Side-chain swaps in a nanobody against bacterial S23 ribosomal protein

The starting design is a nanobody (VHH) that sits across helices of the bacterial S23 ribosomal protein and reaches its N-terminal segment. All structures and binding outcomes here are computed predictions, and none has been measured.

Target sequence: MRKFKELQIWQLGIEITKAIYKIAEKLPKEERFGIRSQMTRAAVSIPTNIAEGSSRQSDVDFRRFLEIALGSLYELETQLIVLKELSIIDNKELDPIFEIIEQESKMINRFMSKVKTFSNSPTPKPQHLTPKTQPK

Starting nanobody: QVQLQESGGGLVQPGGSLRLSCAASGSISNYVFMGWYRQAPGKQREPVAISLGVDFTIYAEPVKGRFTISRDNAQNKVYLQMNSLKPEDTAVYYCWLENILTGEESWGQGTQVTVSS

Residues are numbered sequentially along each chain, without an antibody numbering scheme. The binder's Phe33 in CDR1 and Leu52 in CDR2 rest against target Phe111 and Lys114. Also in CDR2, Phe56 lies among target Lys3, Leu7, Ser54 and Phe62, while Ile50 and Ile58 join framework residues around target Phe118. CDR3 runs past target Met107, Arg110 and Lys114. Each trial makes one or more swaps in the parent sequence, meaning the best design so far, and is compared with it.

Trial 1. Leu52Tyr underperforms the parent sequence in silico. The CDR2 leucine lies against target Phe111 and Lys114. Tyrosine keeps Phe111, reaches target Leu7 and hydrogen-bonds to target Gln8, but leaves Lys114, which binder Ile50 picks up. The new hydrogen bond may not repay the cost of fitting a larger, more polar ring here.

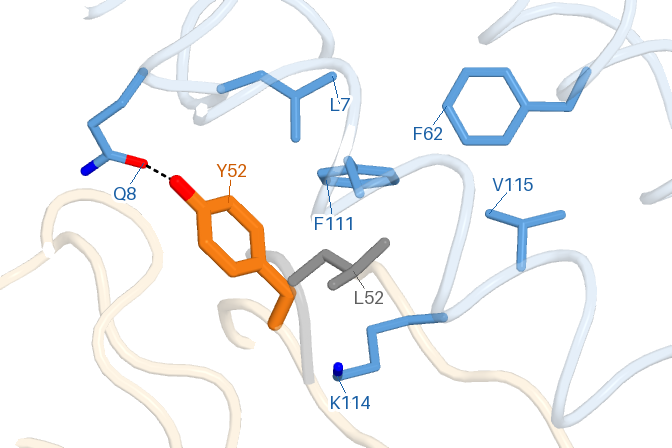
Leu52Tyr near target Leu7, Gln8, Phe111 and Lys114, with the old side chain in gray, the new one in orange and target residues in blue. These views use one predicted model apiece and draw its polar contacts as dashes; the text goes by what most predictions agree on, which may be fewer bonds.

Trial 2. With Glu98Trp, the modelled interaction gets much weaker. This CDR3 glutamate forms salt bridges with target Arg110 and Lys114, which a bulky, neutral indole cannot replace. Losing those charge pairs is a likely cause, although the variant cannot be placed reliably enough to describe its contacts.

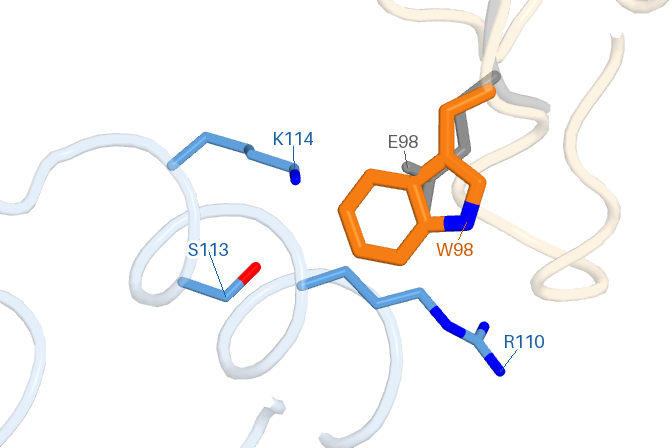
Glu98Trp beside target Arg110, Ser113 and Lys114.

Trial 3. Phe56Ala weakens the modelled interaction. The phenyl ring in CDR2 touches target Lys3, Leu7, Ser54 and Phe62, whereas alanine only grazes Leu7. A methyl group is probably too small to cover this partly hydrophobic patch, and a new contact between binder Trp107 and target Thr133 does not make up the loss.

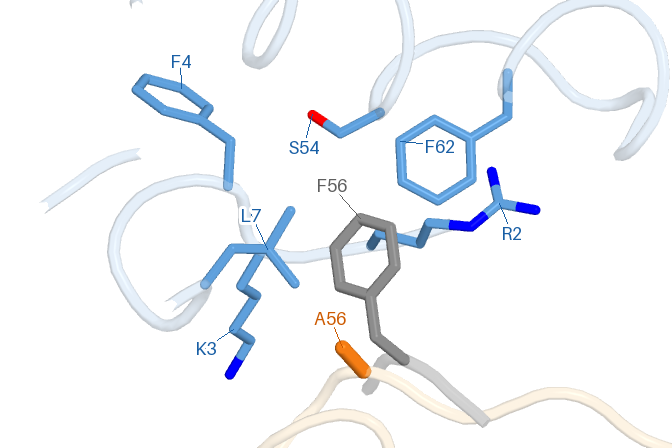
Phe56Ala among target Lys3, Leu7, Ser54 and Phe62.

Trial 4. Leu52Val underperforms in silico. The shorter valine still meets target Phe111 but no longer reaches target Lys114, and binder Tyr31 and Ala60 lose their contacts too. Both valine and tyrosine give up Lys114, suggesting that leucine has the length and shape to span the aromatic ring and the lysine's hydrocarbon stem.

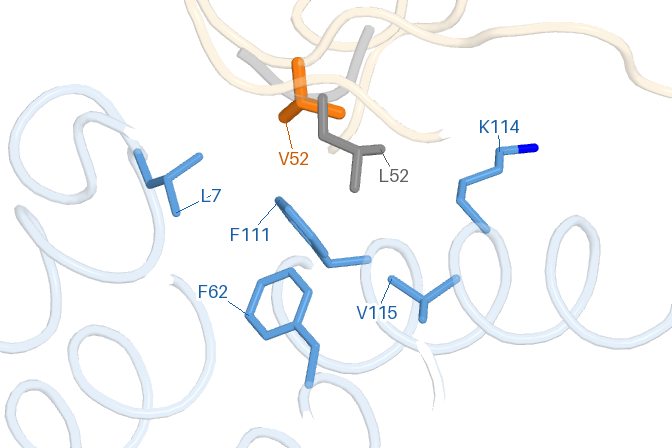
Leu52Val with target Phe111, Lys114 and Val115.

Trial 5. Asp55Ser outperforms the parent sequence in silico. Aspartate places a negative charge in CDR2 close to the negative target Glu6. Serine hydrogen-bonds to Glu6 through both side chain and backbone, bonds to the backbone of target Lys3, and nestles against target Arg2 and Lys3. Binder Phe56 also gains contact with Glu6. The benefit plausibly comes from exchanging repulsion for hydrogen bonds, and Ser55 enters the parent sequence.

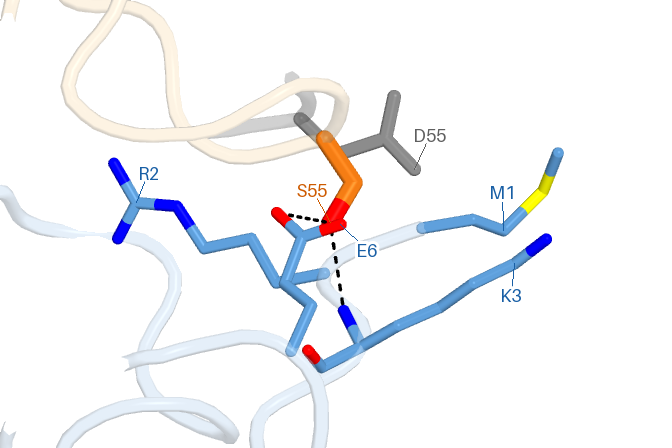
Asp55Ser beside target Arg2, Lys3 and Glu6.

Trial 6. Gly53Ala + Thr57Ala + Leu101Ile leaves the modelled interaction about the same. In CDR2, Ala53 gains contact with target Glu6 and Leu7, while Ala57 loses a faint touch on target Arg2. In CDR3, Ile101 keeps target Met107 and Arg110 and adds Gln103. However, the binder shifts, and its Val54 and Ser55 lose hydrogen bonds to the target's N-terminal segment. Gains and losses appear to cancel, and the swaps are not kept.

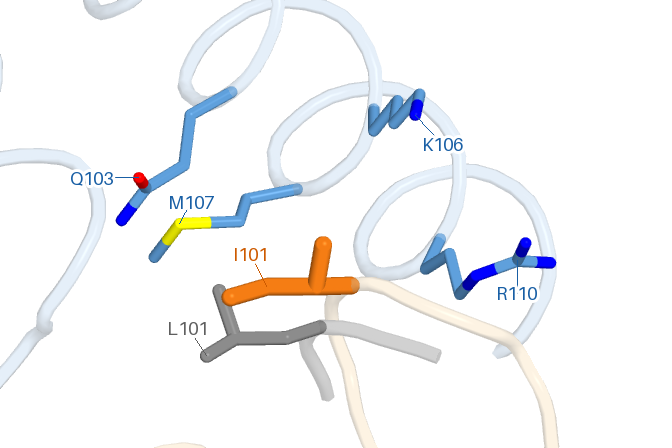
Leu101Ile with target Gln103, Met107 and Arg110.

Trial 7. Asn99Ser + Ile100Leu + Gly103Ala underperforms in silico. Within CDR3, position 99 stays marginal, Leu100 adds target Gln8 to its contacts, and Ala103 presses on target Arg110, which glycine only brushed. The binder moves, and Arg110 loses both its salt bridge to binder Glu98 and its hydrogen bond to the backbone of binder Thr102. Those polar losses may outweigh the added packing, though no single swap can be blamed.

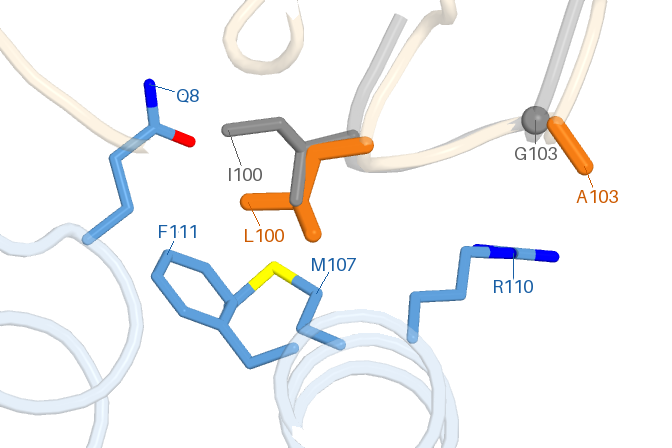
Ile100Leu + Gly103Ala near target Gln8, Met107, Arg110 and Phe111.

Trial 8. For Asn30Gln + Ile58Val + Tyr59Phe, the modelled interaction gets weaker. Binder positions 30 and 59 hardly meet the target before or after. The clearest change is at 58, where isoleucine touches target Asp59, Val115 and Phe118 but valine retains only Phe118. Reduced packing is a possible explanation, but the trial does not isolate it.

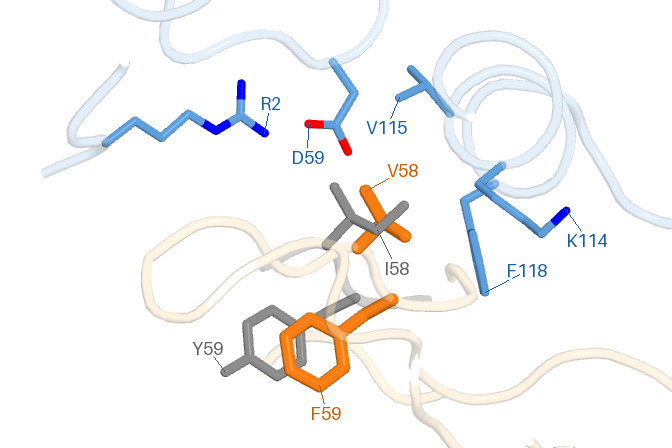
Ile58Val + Tyr59Phe near target Asp59, Val115 and Phe118.

Trial 9. Gly53Thr performs on a par with the parent sequence in silico. Where glycine only skims target Glu6, threonine hydrogen-bonds to it and lies against both it and target Leu7. Meanwhile, Glu6 loses its bond to the backbone of binder Val54 and its contact with binder Phe56. The loop seems to trade one hold on Glu6 for another, and Gly53 stays.

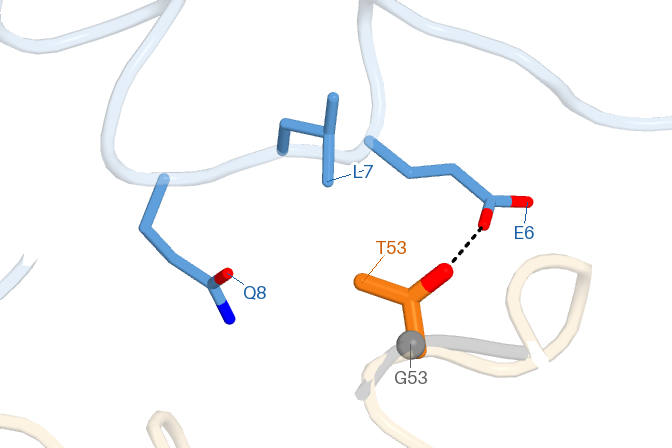
Gly53Thr beside target Glu6, Leu7 and Gln8.

Trial 10. Ile58Trp underperforms by a wide margin in silico. Tryptophan lies against target Phe118 and hydrogen-bonds to its backbone, but gives up target Asp59 and Val115. The binder settles differently, making some new contacts while losing those from its Tyr31, Pro47 and Val54 to target Gln8, Thr117 and Glu6, respectively. The indole is probably too bulky for the space that isoleucine occupies.

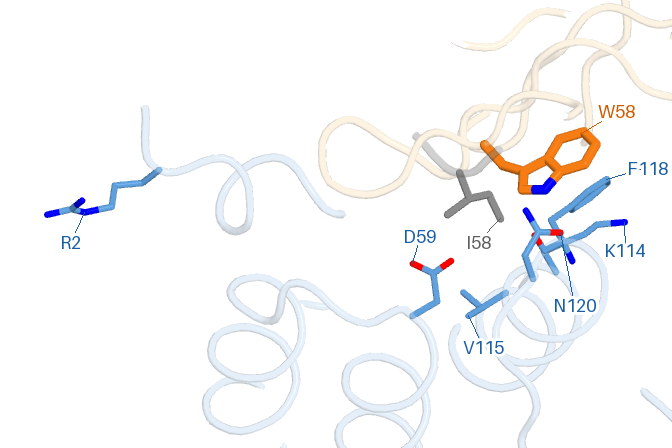
Ile58Trp with target Asp59, Val115 and Phe118.

Trial 11. Ser55Ala makes the modelled interaction weaker. Of serine's contacts with target Arg2, Lys3 and Glu6, alanine retains only the bond from its own backbone to Glu6. The binder shifts, and its Phe56 loses target Arg2, Phe4 and Glu6. Because alanine is also small and neutral, this comparison suggests that the serine hydroxyl contributes something beyond the removal of aspartate's charge.

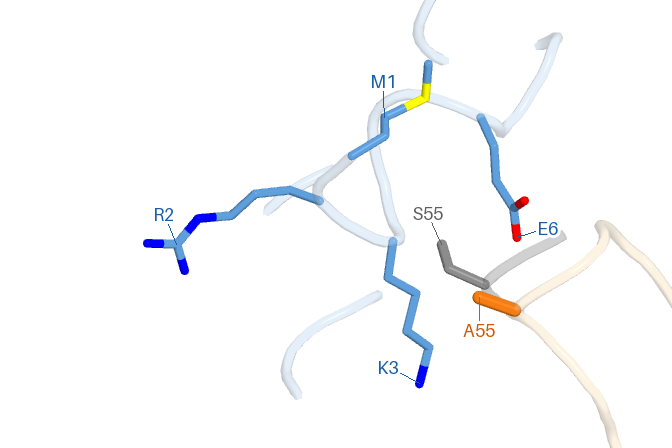
Ser55Ala beside target Arg2, Lys3 and Glu6.

Trial 12. Phe56Trp underperforms the parent sequence in silico. The larger ring keeps target Arg2, Leu7, Ser54 and Phe62 but loses Lys3, Phe4 and Glu6, and binder Val54 loses its backbone bond to Glu6. Taken with the alanine result, this points to a site that favors a ring of moderate size.

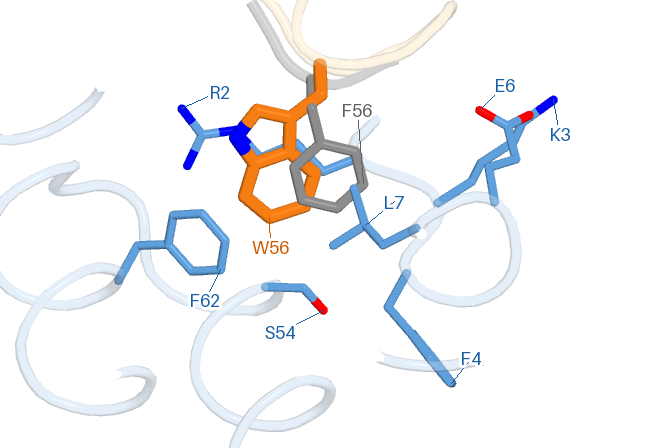
Phe56Trp among target Arg2, Lys3, Leu7, Ser54 and Phe62.

Trial 13. With Phe33Met + Ser55Glu + Asn99Trp, the modelled interaction gets weaker. Met33 in CDR1 keeps target Phe111 and Lys114 but loses Arg110, and Trp99 remains peripheral. Glu55 forms a salt bridge with target Lys3, yet gives up serine's hydrogen bonds apart from the backbone one to target Glu6. It also returns a negative charge to that neighborhood. The changes at 33 and 55 could each contribute.

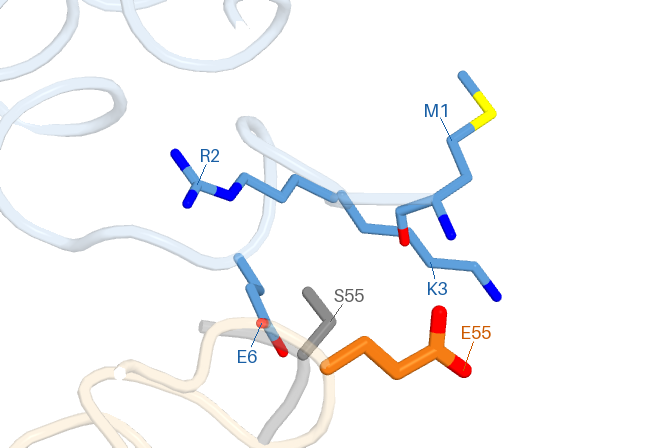
Ser55Glu near target Arg2, Lys3 and Glu6.

Trial 14. Glu105Gln leaves the modelled interaction essentially unchanged. Neither side chain makes a lasting target contact from this CDR3 position, so removing the charge presumably has little to act on. The parent sequence keeps Glu105.

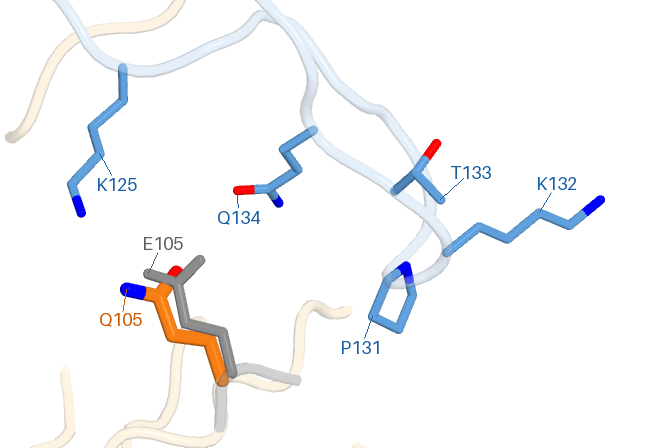
Glu105Gln with target Lys125, Lys132 and Thr133.

Trial 15. Tyr31Lys + Ile100Val + Leu101Ile outperforms the parent sequence in silico. Lys31 in CDR1 rests on target Gln8, as tyrosine did. In CDR3, Val100 exchanges target Phe111 for Gln8 while keeping Met107, and Ile101 leaves Met107 but gains a backbone hydrogen bond to target Gln103. Both retain their backbone bonds to target Arg110. Elsewhere, binder Tyr37, Ile50 and Ile58 gain target Phe118, Lys114 and Ser119, respectively, while binder Ala60 loses its packing against Phe118. Several small adjustments may add up, with no single swap shown to be responsible. All three are carried forward.

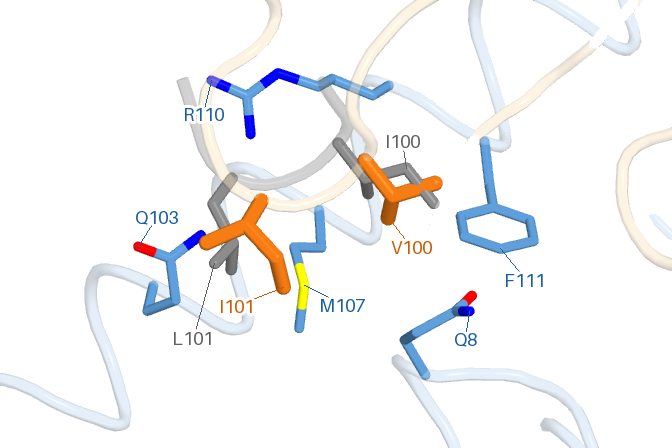
Ile100Val + Leu101Ile near target Gln8, Gln103, Met107 and Arg110.

Trial 16. Phe56His + Ile58Val + Tyr59Phe roughly matches the parent sequence in silico. Histidine preserves most of the phenyl ring's contacts and adds hydrogen bonds to target Glu6 and Ser54. Val58 again retains only target Phe118, Phe59 stays marginal, and binder Tyr37 and Ala60 lose interactions with Phe118. The polar ring may offset the lost packing, but histidine is not tested alone. The parent sequence stays as it is.

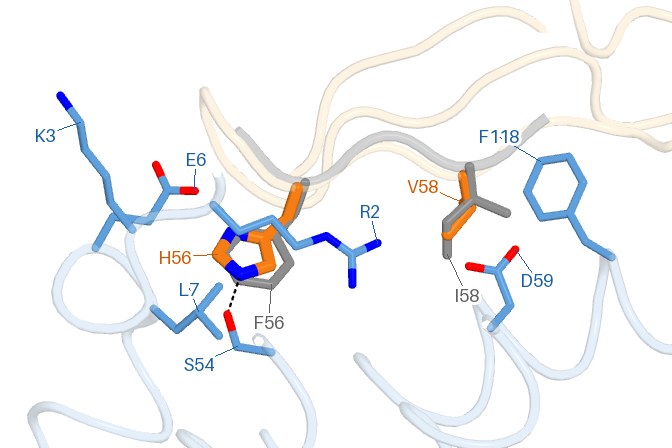
Phe56His + Ile58Val with target Glu6, Ser54, Asp59 and Phe118.

Trial 17. Phe33Leu + Ser55Glu + Gly103Leu makes the modelled interaction far weaker. Leu33 keeps target Phe111 but loses Arg110 and Lys114. Glu55 holds only its backbone bond to target Glu6, this time without a salt bridge, and Leu103 leans on target Arg110. As the binder shifts, its Glu105 pairs with target Lys114, but its Leu52 and Phe56 lose contacts. Disturbing the helical face and the N-terminal segment together may explain the size of the drop.

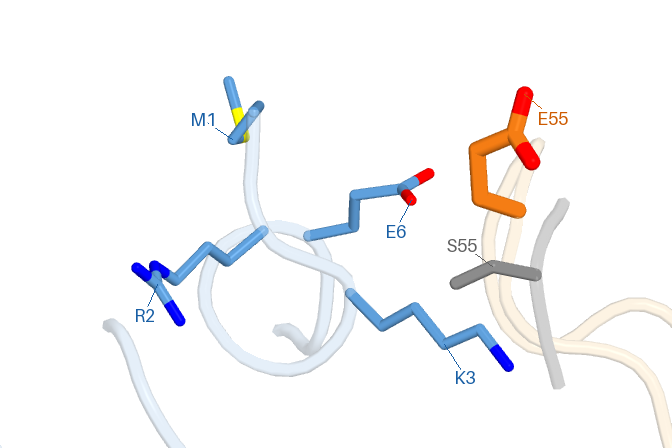
Ser55Glu with target Met1, Arg2, Lys3 and Glu6.

The best design overall comes from trial 15 and carries Tyr31Lys + Asp55Ser + Ile100Val + Leu101Ile. It far outperforms the starting design in silico, and its interface is predicted with confidence.

Final nanobody: QVQLQESGGGLVQPGGSLRLSCAASGSISNKVFMGWYRQAPGKQREPVAISLGVSFTIYAEPVKGRFTISRDNAQNKVYLQMNSLKPEDTAVYYCWLENVITGEESWGQGTQVTVSS

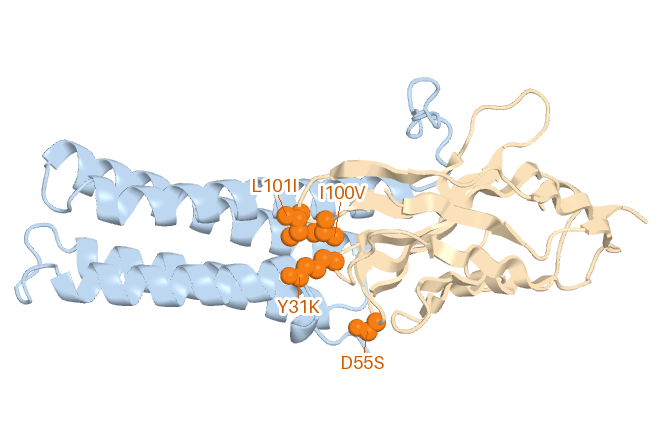
The whole final complex, with the target in pale blue, the binder in pale orange and side chains that differ from the start as orange spheres.

Against this target, the predictions favor a binder that matches charge locally. Glutamate at binder position 98 pairs with target Arg110 and Lys114, while the backbone of binder residues 100 to 102 also holds Arg110. Near target Glu6, they favor a small, neutral hydrogen-bonding side chain at binder position 55, where serine does better than aspartate or alanine.

For packing, the predictions favor closely fitted side chains on the binder: leucine at 52, isoleucine at 58 and a ring the size of phenylalanine at 56, with histidine a possible alternative. Phe33 spans target Arg110, Phe111 and Lys114 and appears worth keeping, although it is only changed alongside other swaps. Binder Lys31, Val100 and Ile101 are favored as a set. The changes to avoid are tryptophan at 56, 58 or 98, shortened side chains at 52 or 56, an acid at 55, and added contacts that displace the salt bridge and backbone bonds to target Arg110.